Researcher: The target is a DUF4224 domain-containing protein from the Brucella/Ochrobactrum group.

Target sequence: MNSAPQPALIDPRELTPTERKLLREVATYKFYRRRNGWAIPGQGSKVSLRSVDNLSRKHLISDRSECLRLTGVGQMVLAVMQERERAKTERKAAQ

Starting nanobody: QVQLVESGGGLVQAGGSLRLSCAASGSSISDYILGWYRQAPGKQRDFLAVILTSGNTFYADSVKGRFTISRDNAKNTAYLQMNSLKVEDTAVYYCAAVRVGRTILAYWGQGTQVTVSS

Backbone model:
């Protein structure tokens, strides 16, 4: 069966805890460019350029626009993370 | 492992609607995350929508409010309802199935062409 070109799917366990947290945050909040990083408007929270660069090199987020955005690969990696958390909660509830 | 076959593509006028289907065989989709992507000539593959095994859904901003992903586990099929179609929605549409276990297994269909004319 012929497949379309597709990015490699990274297992979220290959990411650091900080990278996984940032991926979730980009899905939830709008981070806008600042002089020395990215931040949510009206909040003091900032994200370092190193953390953004790490996820960008893995093709999970895009920093080419006004705000950080999840890529298509990033959306699927986040979906895998969410699926694992639900399964973990279900196993714990069944004990 | 699962095989995926997309269908329901075709030619449609701007403002129209199409429903894409992704028929699965070889395994039940009930354990799979299902997703829809598209790729226009010369462009990267774009994420559109994903539906988890729980039924929770997520959409790209560009299609939110116009496209709806769904699943029918009894029919072993995923769907993408596309409304208010625009010329820029012209692409080959692919479905994906991802099973999360000790490892991650991902499967893709061969795609179905959607062409939106003005």
């Amino acid at each position: 069966m012929n497949s379309a070109p597709q990015p490699a799917l990274i297992d979220p366990r290959e990411l650091t805890p900080t990278e996984r947290k940032l991926l979730r945050e980009v899905a939830t909040y709008k981070f806008y460019r600042r002089r020395n990083g990215w931040a949510i408007p009206g909040q003091g929270s900032k994200v370092s350029l190193r953390s953004v660069d790490n996820l960008s090199r893995k093709h999970l987020i895009s920093d080419r626009s006004e705000c950080l955005r999840l890529t298509g690969v990033g959306q699927m990696v986040l979906a895998v993370m969410q699926e694992r958390e639900r399964a973990k909660t279900e196993r714990k509830a069944a004990q | 492992q699962v095989q995926l076959v997309e269908s329901g593509g075709g030619l449609v006028q701007a403002g129209g609607s199409l429903r894409l289907s992704c028929a699965a065989s070889g395994s039940s989709i009930s354990d799979y995350i299902l997703g829809w992507y598209r790729q226009a000539p010369g462009k990267q593959r774009d994420f559109l929508a994903v539906i988890l095994t729980s039924g929770n859904t997520f959409y790209a901003d560009s299609v939110k409010g116009r496209f709806t992903i769904s699943r029918d586990n009894a029919k072993n099929t995923a769907y993408l309802q596309m409304n208010s179609l625009k010329v820029e929605d012209t692409a080959v549409y692919y479905c994906a199935a991802v099973r999360v276990g000790r490892t991650i297994l991902a499967y893709w269909g061969q795609g179905t062409q959607v062409t939106v004319s003005s």

Modeller: All structures and binding outcomes here are computed, not measured.

Researcher: Numbering sequentially along each chain, the first trial is F58M in the binder's CDR2. What happens?

Modeller: F58 rests against target Q82. The mutant ranks higher and becomes the parent sequence. M58 keeps that contact and adds target A79, so a flexible side chain may fit this helix better than a rigid ring.

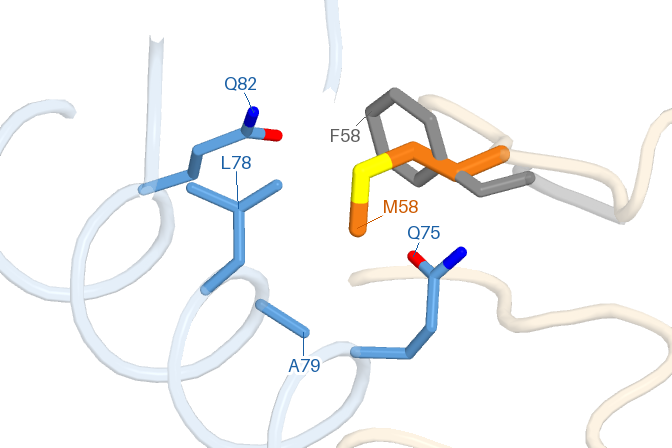
Binder mutation F58M, with the old side chain gray, the new one orange, and target Q75, L78, A79 and Q82 blue. In every panel, a dashed line is a polar contact in that particular model; the description keeps to bonds found in a majority of the models.

Researcher: What about T53R, in the same loop?

Modeller: T53 hydrogen-bonds to target E83 and R86, with its backbone also bonding to E83. Predicted affinity falls, so threonine stays. R53 trades those bonds for a salt bridge to E83, but its positive charge lies near R86. Repulsion and the lost bonds probably outweigh the gain.

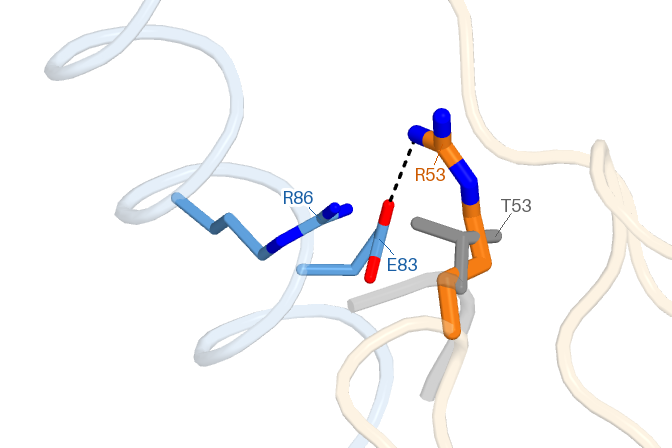
Binder T53R beside target E83 and R86.

Researcher: How does M58L+I104K fare?

Modeller: M58 touches target A79 and Q82, while I104, in CDR3, lies against target L9, D11 and V80. The pair scores far below the parent sequence and is dropped. The binder cannot be placed reliably, so its new contacts are unknown. A charge in the largely hydrophobic site around position 104 is a plausible cause, but the mutations are not separated.

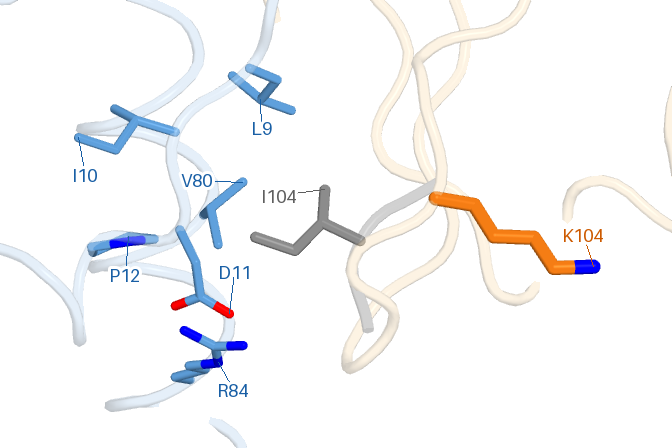
Binder I104K, laid onto the earlier design's pose, with target L9, D11, V80 and R84.

Researcher: And I104W alone?

Modeller: This replaces the same isoleucine, beside target L9, D11 and V80. It ranks far lower, and I104 remains. Again the prediction gives no trustworthy arrangement. Hydrophobicity alone appears insufficient here, and tryptophan may simply be too bulky.

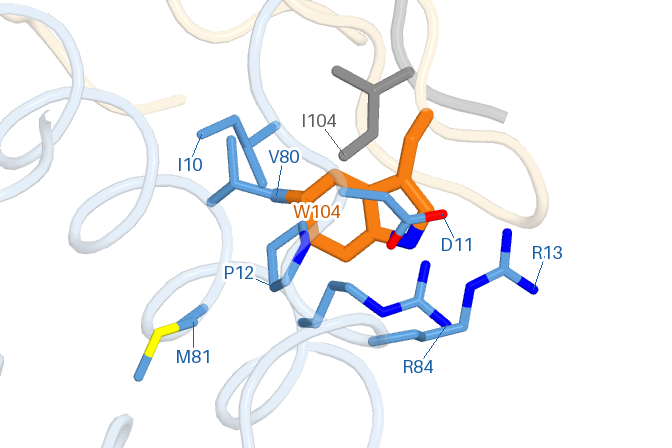
Binder I104W among target residues including D11, P12, V80 and R84.

Researcher: What does L52I+T53R do?

Modeller: In CDR2, L52 contacts target A79, and T53 has its hydrogen bonds to target E83 and R86. The variant underperforms in silico and is not kept. I52 adds target Q82, while R53 again pairs with E83 close to the positive R86. Since T53R also scores lower alone, arginine is the likelier cause.

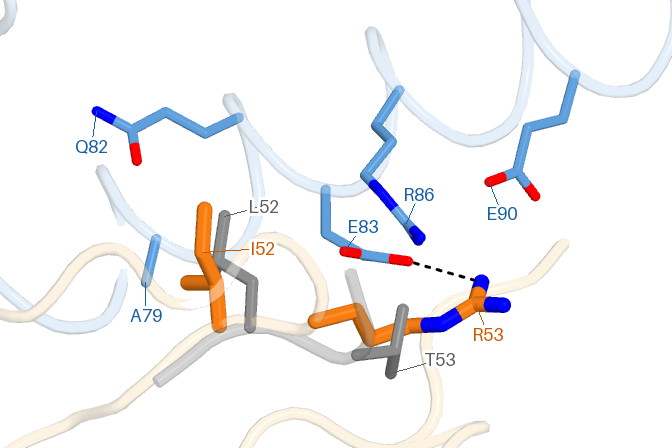
Binder L52I+T53R with target A79, Q82, E83 and R86.

Researcher: What comes of I33T, in CDR1?

Modeller: I33 sits against target A79, V80 and E83. Predicted affinity falls, and the parent sequence stands. T33 touches target M76 and V80, and the binder shifts. New hydrogen bonds join binder Q44 to target R69 and binder S54 to target E83, but binder T53 loses bonds to E83 and R86. The smaller, more polar threonine may seat the binder less well on the helix.

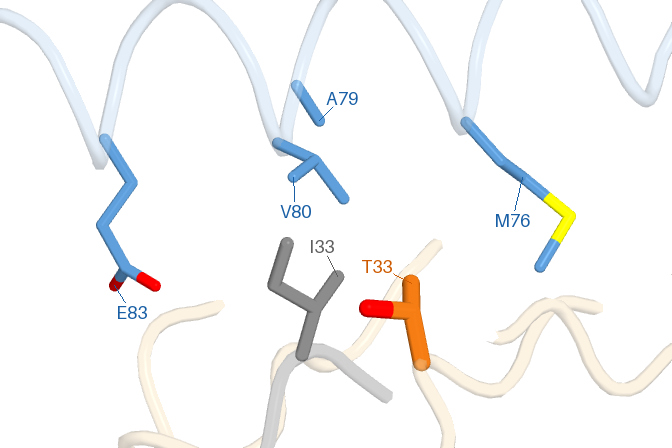
Binder I33T with target M76, A79, V80 and E83.

Researcher: And A106L, in CDR3?

Modeller: A106 makes no consistent contact with the target. The mutant outperforms the parent sequence in silico and replaces it. L106 reaches target L9 and M76, although binder V50 loses touch with M76. Leucine probably covers a hydrophobic patch that alanine is too short to reach.

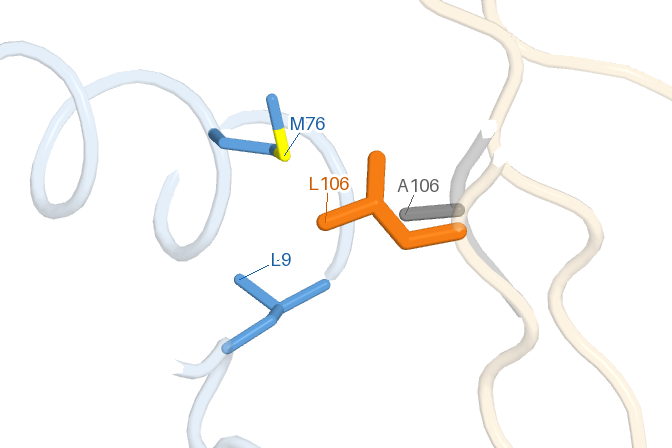
Binder A106L beside target L9 and M76.

Researcher: What happens with L52E+T103D?

Modeller: L52 leans on target A79, while T103, in CDR3, has no regular partner. This pair ranks far lower and is discarded. E52 keeps A79 and hydrogen-bonds to target Q82, but sits near the negative target E83, and binder T53 loses its backbone bond to that residue. D103 finds no steady partner either. Repulsion at position 52 is a reasonable explanation, though D103 may contribute.

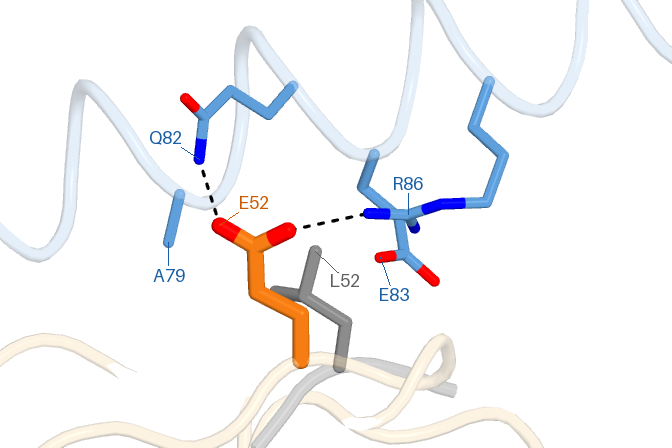
Binder L52E with target A79, Q82, E83 and R86.

Researcher: How about R102Y+L106I, both in CDR3?

Modeller: R102 hydrogen-bonds through its backbone to target R13, and L106 touches target L9 and M76. The variant scores below the parent sequence, so neither mutation is kept. Y102 only grazes R13, and I106 has no stable contact, perhaps because isoleucine branches nearer the backbone than leucine. Either loss could account for the decline.

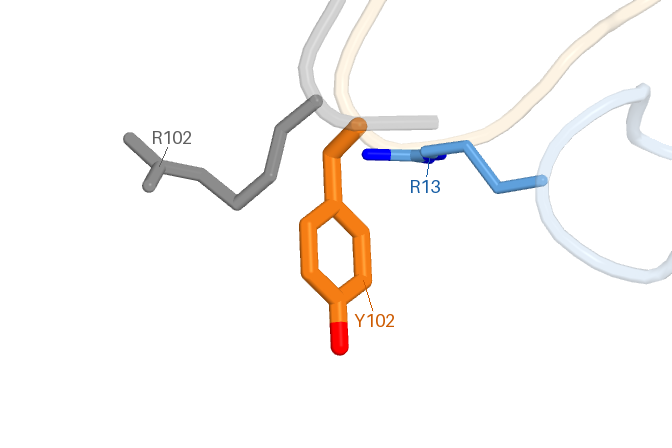
Binder R102Y beside target R13.

Researcher: What does V100E do in that loop?

Modeller: V100 lies against target V80 and R84. Predicted affinity is about unchanged, and valine stays. E100 forms a salt bridge with R84 but gives up V80. The binder shifts, gaining a backbone bond between its I104 and target L9 while losing the bond from its R102 to target R13. The gains and losses seem to cancel.

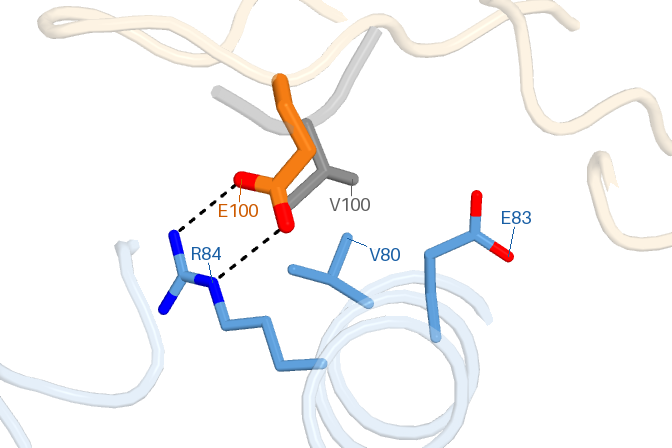
Binder V100E with target V80, E83 and R84.

Researcher: And S54M+N56D, in CDR2?

Modeller: S54 contacts target R86, which N56 only brushes. Predicted affinity rises, and both mutations enter the parent sequence. M54 lies along target R86 and E90, D56 forms a salt bridge with R86, and binder L52 gains target Q82. Wider packing and charge pairing could both help, but this trial cannot divide the credit.

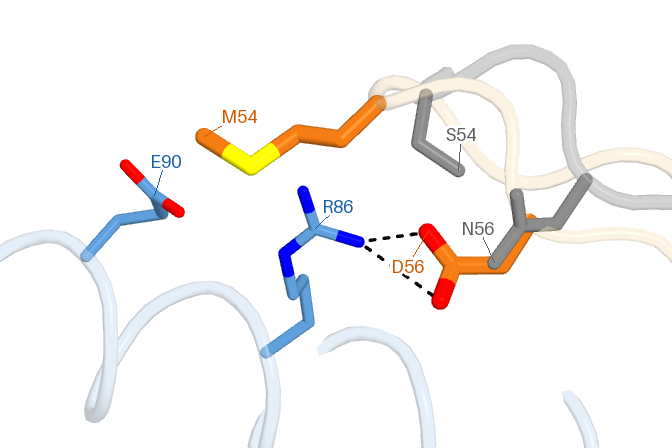
Binder S54M+N56D beside target R86 and E90.

Researcher: How does V98I compare?

Modeller: V98, in CDR3, touches target M76. The mutant ranks about level with the parent sequence and is not adopted. I98 keeps M76 and reaches target L9, so there appears to be room for an extra methyl group, with little to gain from it.

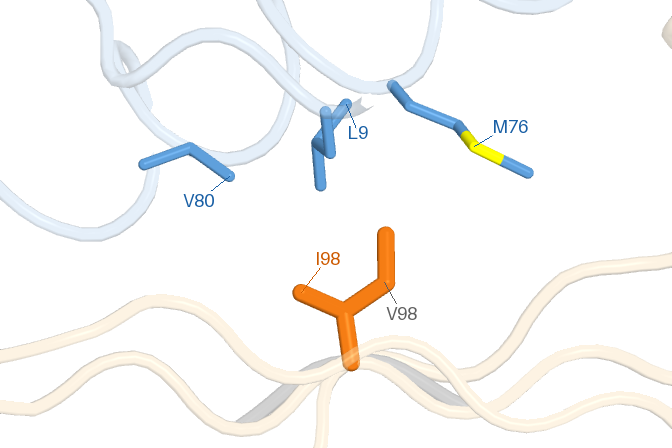
Binder V98I with target L9, M76 and V80.

Researcher: What about S28T+I104L?

Modeller: S28, in CDR1, has no lasting target contact, while I104 meets target L9, D11 and V80. The pair scores about the same, leaving the parent sequence in place. T28 is likewise unengaged, and L104 keeps isoleucine's partners while adding a backbone-to-backbone hydrogen bond with L9. Set beside lysine and tryptophan, this suggests that the site suits a medium-sized aliphatic side chain.

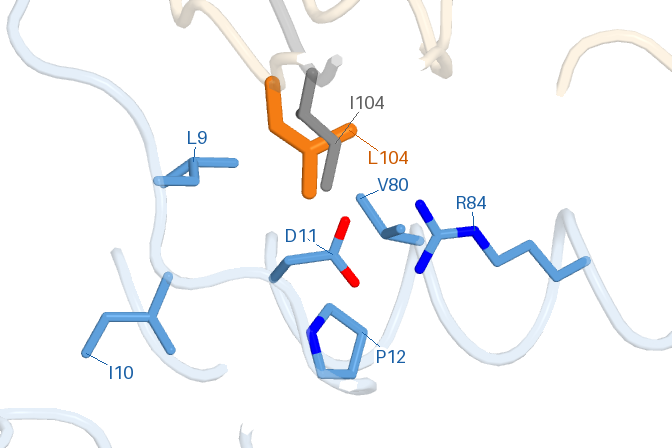
Binder I104L among target residues including L9, D11 and V80.

Researcher: What follows from I33L+D56S?

Modeller: I33 contacts target A79, V80 and E83, and D56 holds the salt bridge to target R86. Predicted affinity falls sharply, and both mutations are rejected. L33 keeps the same partners, but S56 hardly reaches R86, and binder framework residue Y37 loses its hydrogen bond to the backbone of target G72. The missing salt bridge probably matters, though the changed shape at position 33 may also disturb the fit.

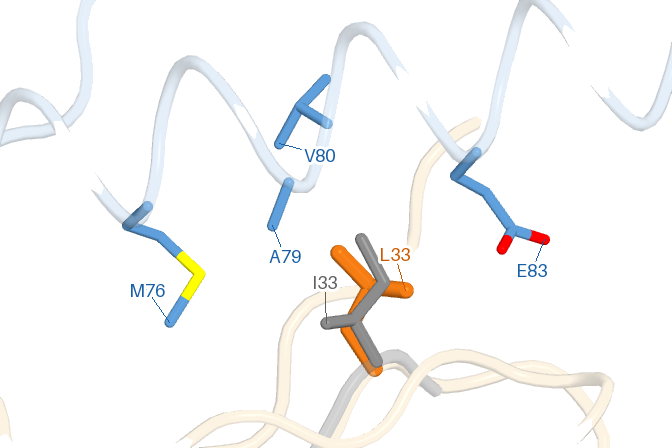
Binder I33L with target M76, A79, V80 and E83.

Researcher: And L52I by itself?

Modeller: L52 now touches target A79 and Q82. The ranking hardly moves, so leucine is retained. I52 keeps Q82 and exchanges A79 for target R86, apparently an even trade. That fits arginine being the liability in L52I+T53R, although the parent sequence has since changed.

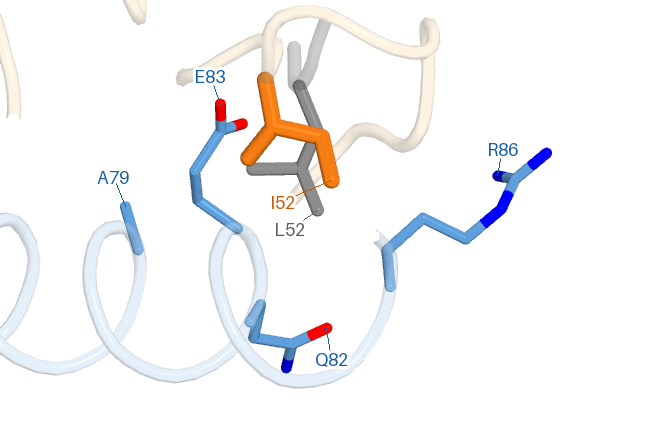
Binder L52I with target A79, Q82, E83 and R86.

Researcher: What does L106F give?

Modeller: In the current parent sequence, L106 rests on target M76. The two designs perform about equally in silico, and L106 stays. F106 touches target L9 and M76, and binder V50 regains M76. Leucine and phenylalanine both seem long enough to reach this patch, with no clear advantage from the ring.

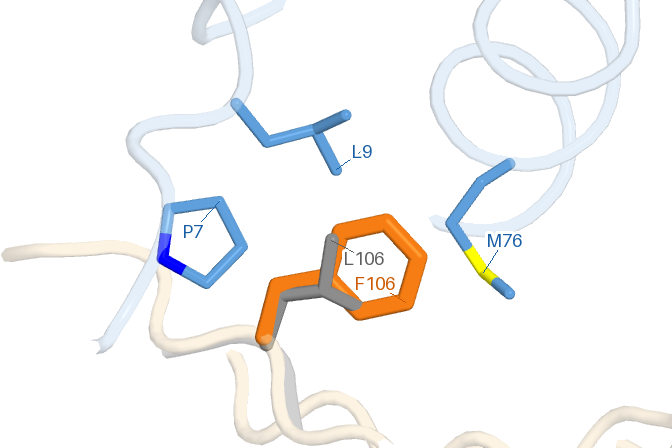
Binder L106F beside target P7, L9 and M76.

Researcher: Which design is best overall?

Modeller: The one carrying S54M+N56D+F58M+A106L. It ranks far higher than the starting nanobody, and its interface is predicted with confidence.

Its sequence is: QVQLVESGGGLVQAGGSLRLSCAASGSSISDYILGWYRQAPGKQRDFLAVILTMGDTMYADSVKGRFTISRDNAKNTAYLQMNSLKVEDTAVYYCAAVRVGRTILLYWGQGTQVTVSS

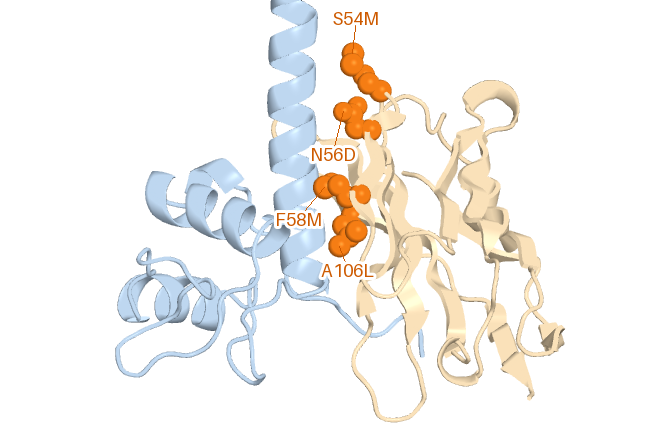
The whole final complex, with the target pale blue, the binder pale orange, and the side chains changed by S54M+N56D+F58M+A106L as orange spheres.

Researcher: So what does this target want from a binder?

Modeller: The predictions favor hydrophobic cover over target M76, A79 and V80 on the helix and L9 in the nearby loop. On the binder, that means isoleucine at 33, leucine or isoleucine at 52 and 104, methionine at 58, valine or isoleucine at 98, and leucine or phenylalanine at 106. The best design also keeps hydrogen bonds from binder Y37 to target G72 and from the backbone of binder R102 to target R13.

Along the charged stretch of the helix, they favor binder T53 bonding to target E83, together with the binder pair M54 and D56 against target R86.

They disfavor arginine at binder position 53, threonine at 33 and tryptophan at 104. Paired mutations also cast doubt, less directly, on lysine at 104, glutamate at 52, isoleucine at 106 and serine at 56. Because target E83 and R86 sit close together with opposite charges, a charged binder residue is expected to do best where it can reach its partner while staying clear of the like charge beside it.